Designing a minibinder against a plant Sm domain

The binder covers a patch of strands and neighbouring loops on an Sm domain-containing protein from green plants (Viridiplantae). The patch offers an exposed strand edge and a mixture of nonpolar and charged side chains.

Target sequence: MSGDAASAQPTGSAKTPNDFLKSIKGRPVVVKLNSGVDYRGILACLDGYMNIAMEQTEEYVNGQLKNKYGDAFIRGNNVLYISTTKMTLGD

Starting binder, 90 residues: GAITEEDLLELLEEIAKSPLSRKEIFERMKKVFLEYAKSKGVKIIDDDDDDDDAAIAAIFFLKFLEKYGSEPLRPLYEFFLAYREEVRNQ

The two are predicted to dock like this:
């Protein structure tokens, strides 16, 4: 299985993981928490502690939509990774 | 009744010009951005044992700064981050 999660290392335009995170601001993302829960939405803001402000946020558990939120705050200590739409999660 | 972004900008500019102590500036900025986030109905995803109020304020300050970008406001944001680290490291 090639279920490799998208790396935080984009091609060509970013030189560090922090540059990548800045480049995805305003884009649709999936935020996976250490608990296994996914949050899909628009990345409005991200800080150096991986704290996240998201918009149009949806909560997915085991691939099932469980909740829709508007604006949300995700505490960075719980974030396992952030990926872009390049990583297809089965729309 | 929510605080508008124009109200936030005006208030932050007043704080930036004020003769307040570092602690007073930090506490006022924290309250302003926390109240702003709460007035927008932001969903807090996490029940963390740490003080989340400053983290919430910081990210919404950053979000506001990036949208309304003002030279006087960036040093205020940098101060906020630095002071938060000082408090956390006590």
């Amino acid at each position: 299985m090639s279920g490799d999660a998208a790396s935080a290392q984009p091609t060509g335009s970013a030189k560090t993981p922090n540059d990548f995170l800045k480049s995805i601001k305003g884009r649709p993302v999936v935020v996976k928490l250490n608990s296994g829960v996914d949050y899909r939405g628009i990345l409005a803001c991200l800080d150096g502690y991986m704290n996240i402000a998201m918009e149009q946020t949806e909560e997915y558990v085991n691939g099932q939509l469980k909740n829709k939120y508007g604006d949300a705050f995700i505490r960075g200590n719980n974030v396992l990774y952030i990926s872009t739409t390049k990583m297809t999660l089965g729309d | 009744g929510a605080i508008t972004e124009e109200d936030l900008l005006e208030l932050l500019e007043e704080i930036a010009k004020s003769p307040l102590s570092r602690k007073e500036i930090f506490e006022r900025m924290k309250k302003v951005f926390l109240e702003y986030a709460k007035s927008k109905g932001v969903k807090i995803i996490d029940d963390d044992d740490d003080d989340d109020d400053a983290a919430i304020a910081a990210i919404f300050f950053l979000k506001f700064l990036e949208k309304y970008g003002s030279e006087p406001l960036r040093p205020l944001y940098e101060f906020f981050l630095a002071y938060r680290e000082e408090v956390r490291n006590q």

A short binder strand, residues 43 to 45, pairs with the target's backbone at D71 and F73, and an aspartate-rich loop follows it near the target's R75. The binder's third helix lies across the target's C45 and F73. All structures and verdicts on binding here are computed, and none has been tested by experiment. Each mutant is built on the running best and compared with it.

We begin with L62V and E66A, both in the third helix. Binder L62 rests against the target's C45 and D47, and E66 forms a salt bridge with target K25. The pair is predicted to diminish binding sharply, and no reliable bound arrangement emerges. Losing nonpolar reach and a charge pair together may be too costly, though we cannot apportion the blame.

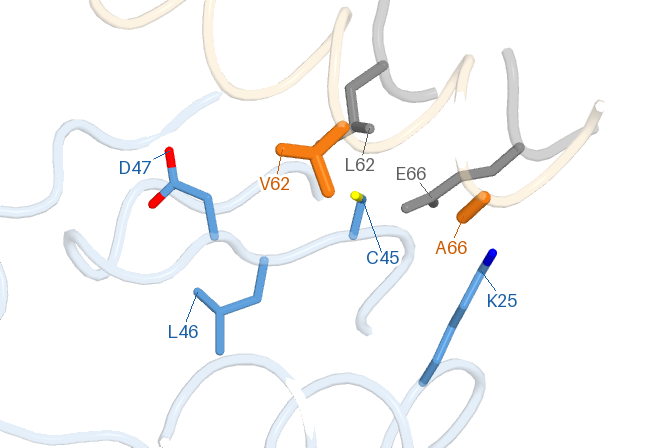
L62V and E66A near target K25, C45, L46 and D47, with old side chains gray, new ones orange and target residues blue. Each close-up shows one of several predicted models, with close polar atoms joined by dashes; the text follows the consensus of the predictions, so the two can differ.

K63T changes a lysine in the same helix that lies along the target's A44 and C45 and pairs with its E55. Predicted binding falls steeply. Threonine holds no lasting contact, and the binder shifts, forming new salt bridges elsewhere but drawing V42 and I44 off target F73. The long lysine side chain probably helps seat the helix.

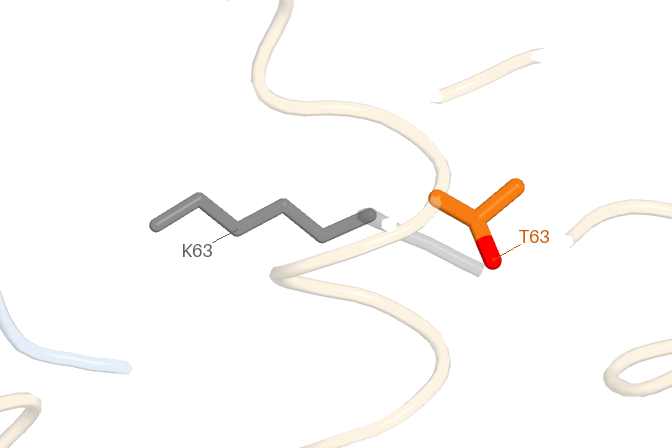
K63T, with the old binder overlaid on the new pose.

In the acidic loop, D46T replaces an aspartate that touches target R75 and hydrogen-bonds to N78. This substitution is predicted to boost binding, and it joins the running best. Threonine still touches R75, which now makes a backbone hydrogen bond with binder I45 and salt bridges with D49 and D51. Threonine favors extended backbones, so it may prolong the strand pairing and position the loop.

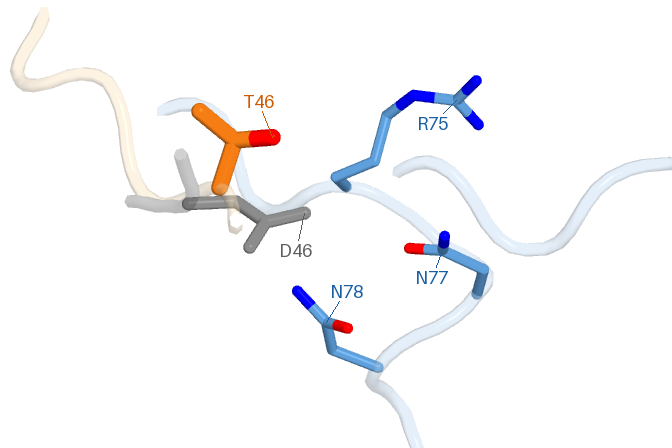
D46T beside target R75, N77 and N78.

I56A shortens a third-helix side chain that leans on target F73. The prediction is a large loss of binding. Alanine only grazes the ring, and binder I59 and L62 lose touch with target D47, as K63 does with A44. Isoleucine's bulk likely supports the fit of this helix.

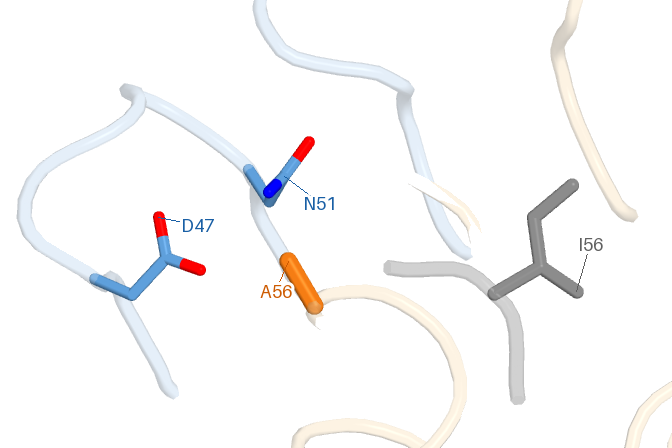
I56A near target D47 and N51, with the old binder overlaid on the new pose.

On the binder strand, I45L swaps one isomer for another. I45 contacts the target's Y39 and I74 and makes backbone hydrogen bonds with F73 and R75. The mutant is predicted to diminish binding greatly. Leucine adds contacts with target Y69 and A72, but the bond to R75 disappears, and binder V42 and K43 each lose some packing. Disturbed strand pairing may outweigh the added contacts.

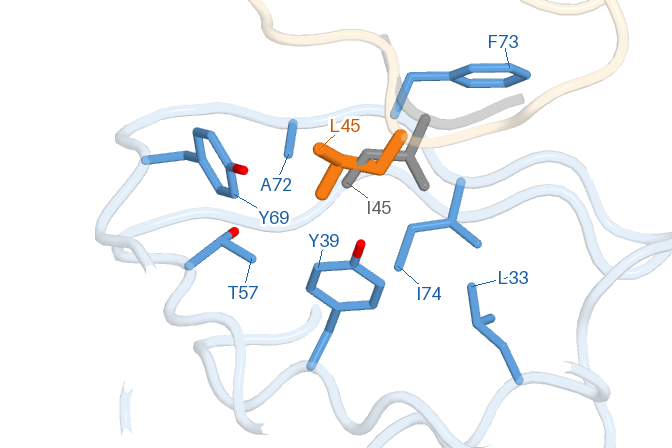
I45L among target L33, Y39, T57, Y69, A72, F73 and I74.

The next mutant combines I56A, at the contact with target F73, with L81V, at a fourth-helix position that has no regular target partner. Again, modelled binding is much weaker. A56 does reach F73 this time, and V81 stays clear of the target. Since I56A alone had a similar effect, it probably suffices to explain this one.

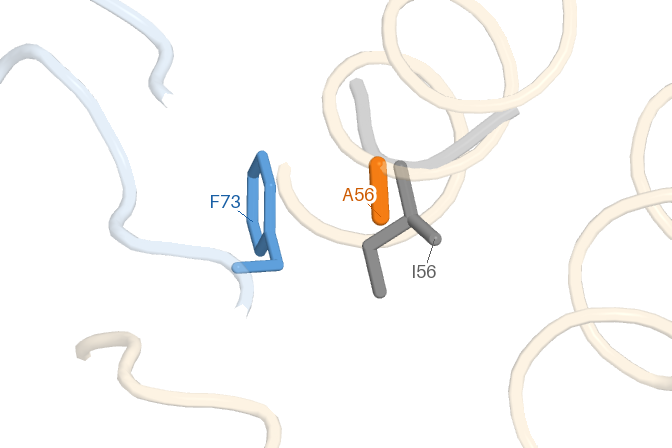
I56A beside target F73.

L62E puts a charge where leucine meets the target's C45 and D47. Binding is expected to drop heavily. Glutamate keeps the contact with C45, but both it and binder I59 lose D47. A carboxylate is plausibly a poor neighbour for that aspartate and a poor replacement for a nonpolar surface.

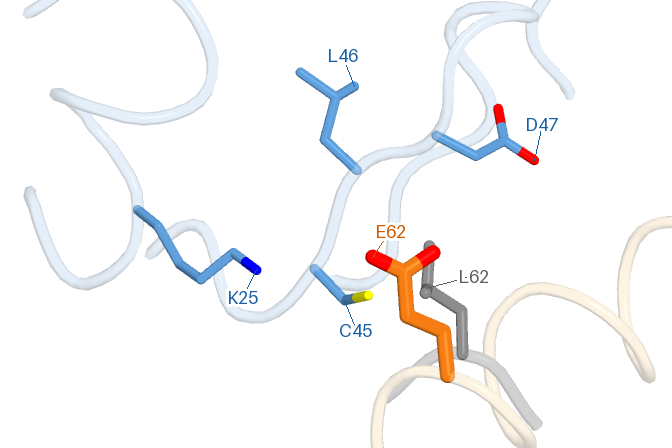
L62E near target K25, C45, L46 and D47.

I44F enlarges a binder strand residue that sits against target F73. The model predicts a boost in binding, and F44 is carried forward. Curiously, the new ring makes only glancing contact with F73, so the contacts do not explain the gain.

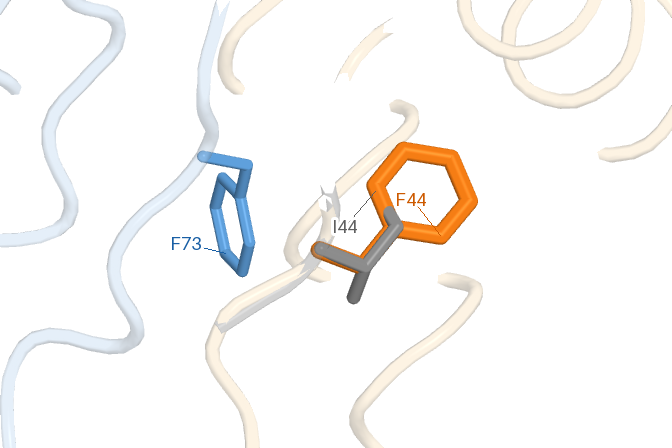
I44F next to target F73.

I45L now returns with F44 beside it, the isoleucine still touching target Y39 and I74 and bonded to F73 and R75. Predicted binding is essentially unchanged, and I45 stays. Leucine adds a contact with target Y69 and this time keeps the backbone bond to R75. The two I45L mutants suggest that intact pairing matters more than the isomer, and that a substitution's effect depends on its neighbours.

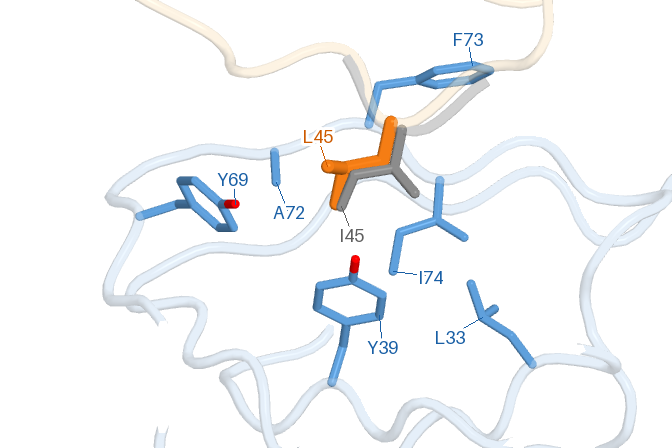
I45L among target L33, Y39, Y69, A72, F73 and I74.

L62S places a small polar residue at the helix's contact with target C45 and D47. It is predicted to diminish binding severely. Serine makes no persistent contact, and binder K63 loses target A44. Together with the glutamate and valine mutants, this suggests that the site needs leucine's nonpolar length, although valine was never tried alone.

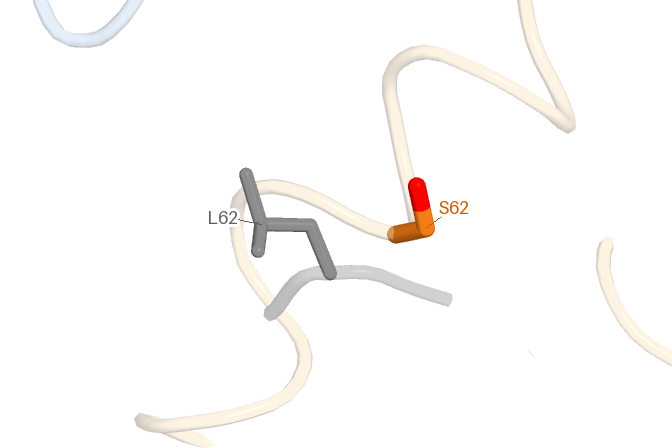
L62S, with the old binder overlaid on the new pose.

D49E lengthens a loop residue that forms a salt bridge with target R75. Computed binding holds about level, and D49 is retained. Glutamate gives up the bridge and merely brushes target N77. Binder D51 and D52 also pair with R75, which may make this bridge dispensable.

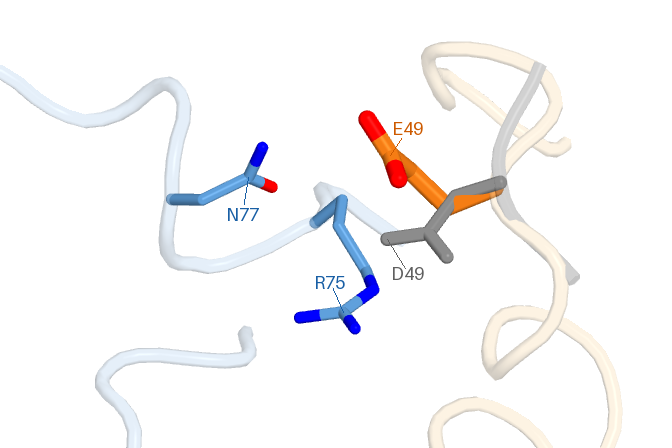
D49E near target R75 and N77.

K43R alters a strand residue that contacts the target's Y69 and A72 and bonds through its backbone to D71 and F73. The prediction shows no real change in binding, so lysine remains. Arginine preserves all these interactions, as we might expect when the hydrogen bonds belong to the backbone and both side chains are long and positive.

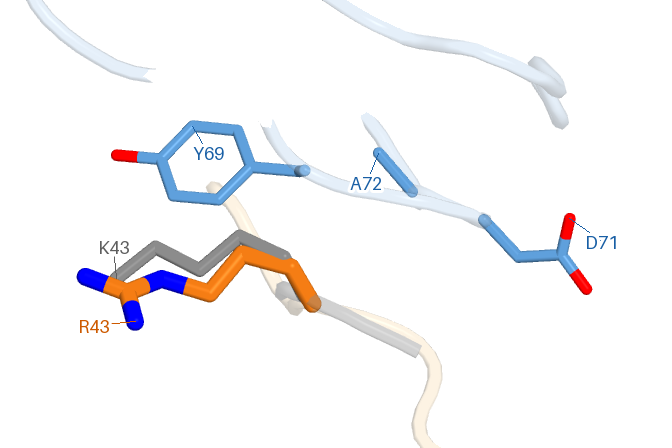
K43R beside target Y69, D71 and A72.

F44E exchanges the ring that skims target F73 for an acid. A large fall in binding is predicted, and the binder no longer has a dependable placement. A further charge just before the acidic loop may unsettle the strand, whereas nonpolar isoleucine and phenylalanine both suit it.

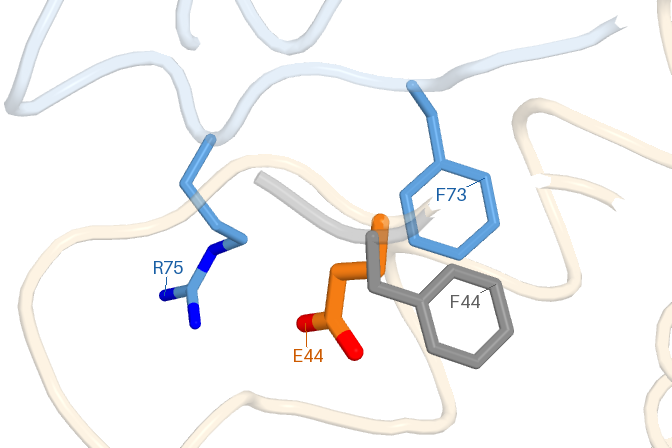
F44E near target F73 and R75.

F44Y and I59Y introduce two tyrosines. Binder F44 lightly touches target F73, while I59 nestles among C45, L46, D47, N51 and F73. Together they are predicted to diminish binding drastically, leaving no trustworthy complex. Crowding at the enclosed position 59 is a reasonable guess, but the new hydroxyl at 44 could also be responsible.

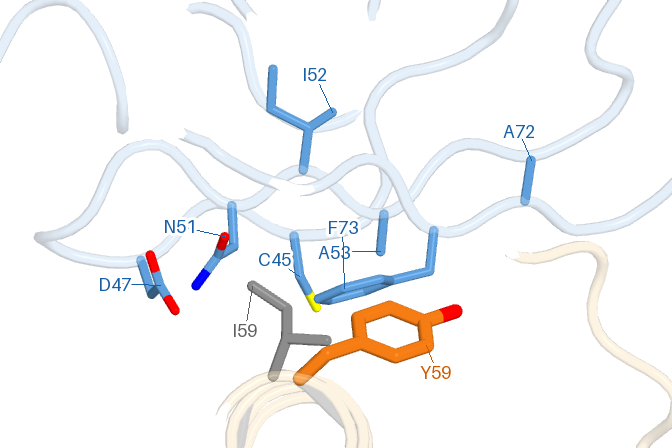
I59Y among target C45, D47, N51, I52, A53, A72 and F73.

D50E changes a loop residue with no sustained target contact. Predicted binding is neither boosted nor diminished, and D50 stays. Glutamate also finds no partner, and keeping the same charge at such a position probably alters little.

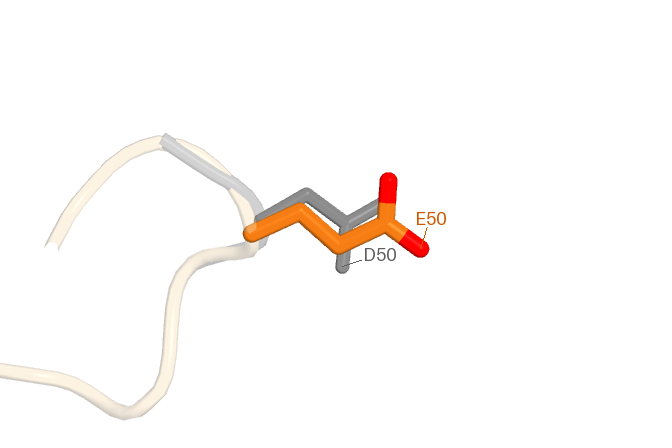
D50E in the binder.

S18A and F60Y come together. Binder S18 is in a loop off the interface, and F60, in the third helix, touches target A53 and F73. This mutant is predicted to boost binding and becomes the running best. A18 remains out of contact, while Y60 keeps A53 and loses F73. The contacts offer no clear reason for the gain, and neither substitution can claim it alone.

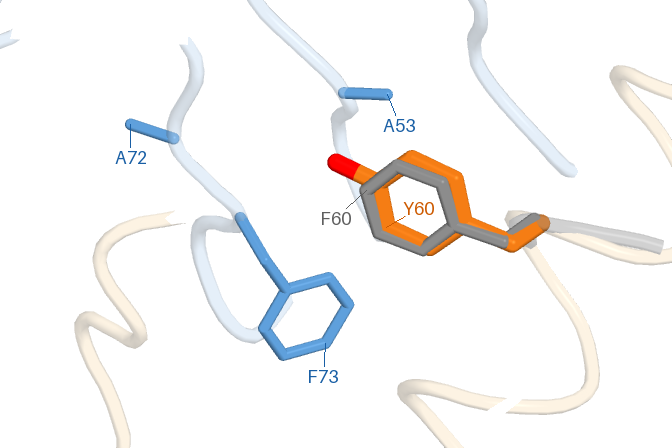
F60Y near target A53, A72 and F73.

A18S and T46D restore two starting residues. Binder A18 has no target partner, and T46 now rests on target F73. The reversal is predicted to diminish binding, so A18 and T46 are kept. D46 only brushes target L33 and N78, I45 loses its backbone bond to R75, and binder D47 loses its hydrogen bond to N78. This mirrors D46T and points toward position 46, though position 18 may contribute.

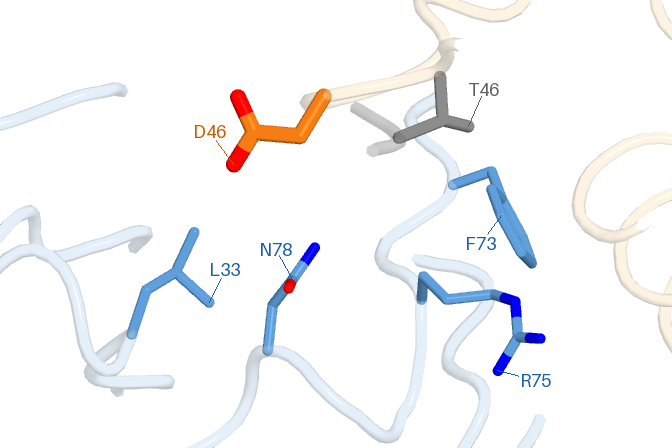
T46D near target L33, F73, R75 and N78.

I59V trims the helix residue surrounded by target C45, L46, D47, N51, I52 and F73. Binding is expected to stay much the same, and isoleucine is retained. Valine loses C45, L46 and I52, keeps the others and gains A53. The site seems to tolerate a slightly smaller branched side chain.

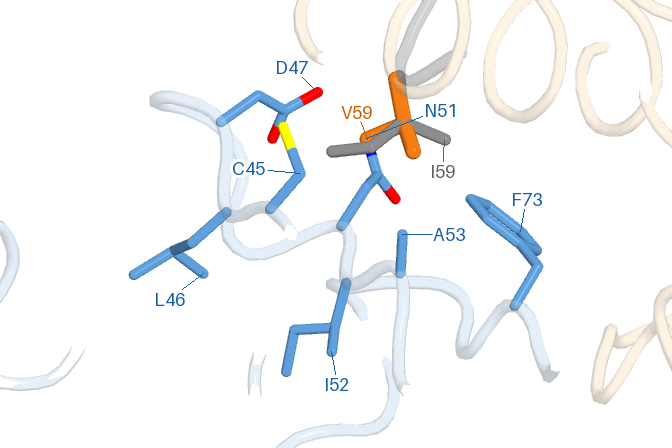
I59V among target C45, L46, D47, N51, I52, A53 and F73.

The best design overall carries S18A, I44F, D46T and F60Y. It has a confidently modelled interface and is predicted to bind far better than the starting binder.

Final sequence: GAITEEDLLELLEEIAKAPLSRKEIFERMKKVFLEYAKSKGVKFITDDDDDDDAAIAAIYFLKFLEKYGSEPLRPLYEFFLAYREEVRNQ

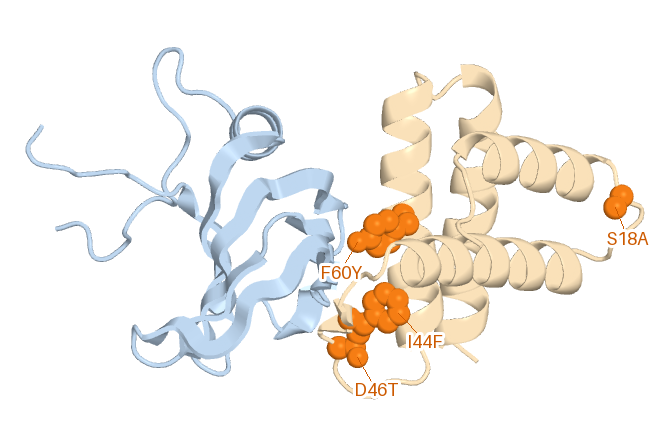
The final complex, with the target pale blue, the binder pale orange and the side chains that differ from the start as orange spheres.

For this target, the predictions favor a binder strand whose backbone pairs with target D71, F73 and R75. On that strand they accept lysine or arginine at 43 and prefer phenylalanine at 44. Isoleucine is the safer choice at 45, followed by threonine at 46 and an acidic loop facing target R75.

In the third helix they favor isoleucine at 56 against target F73, isoleucine or valine at 59, leucine at 62 over target C45 and D47, and a long lysine at 63. Y60 and A18 are supported as a pair, and E66 is worth keeping opposite target K25, although it was never changed alone. The predictions argue against shrinking 56 or 63, making 62 small or polar, placing an acid at 44 or 46, and putting tyrosines at 44 and 59 together.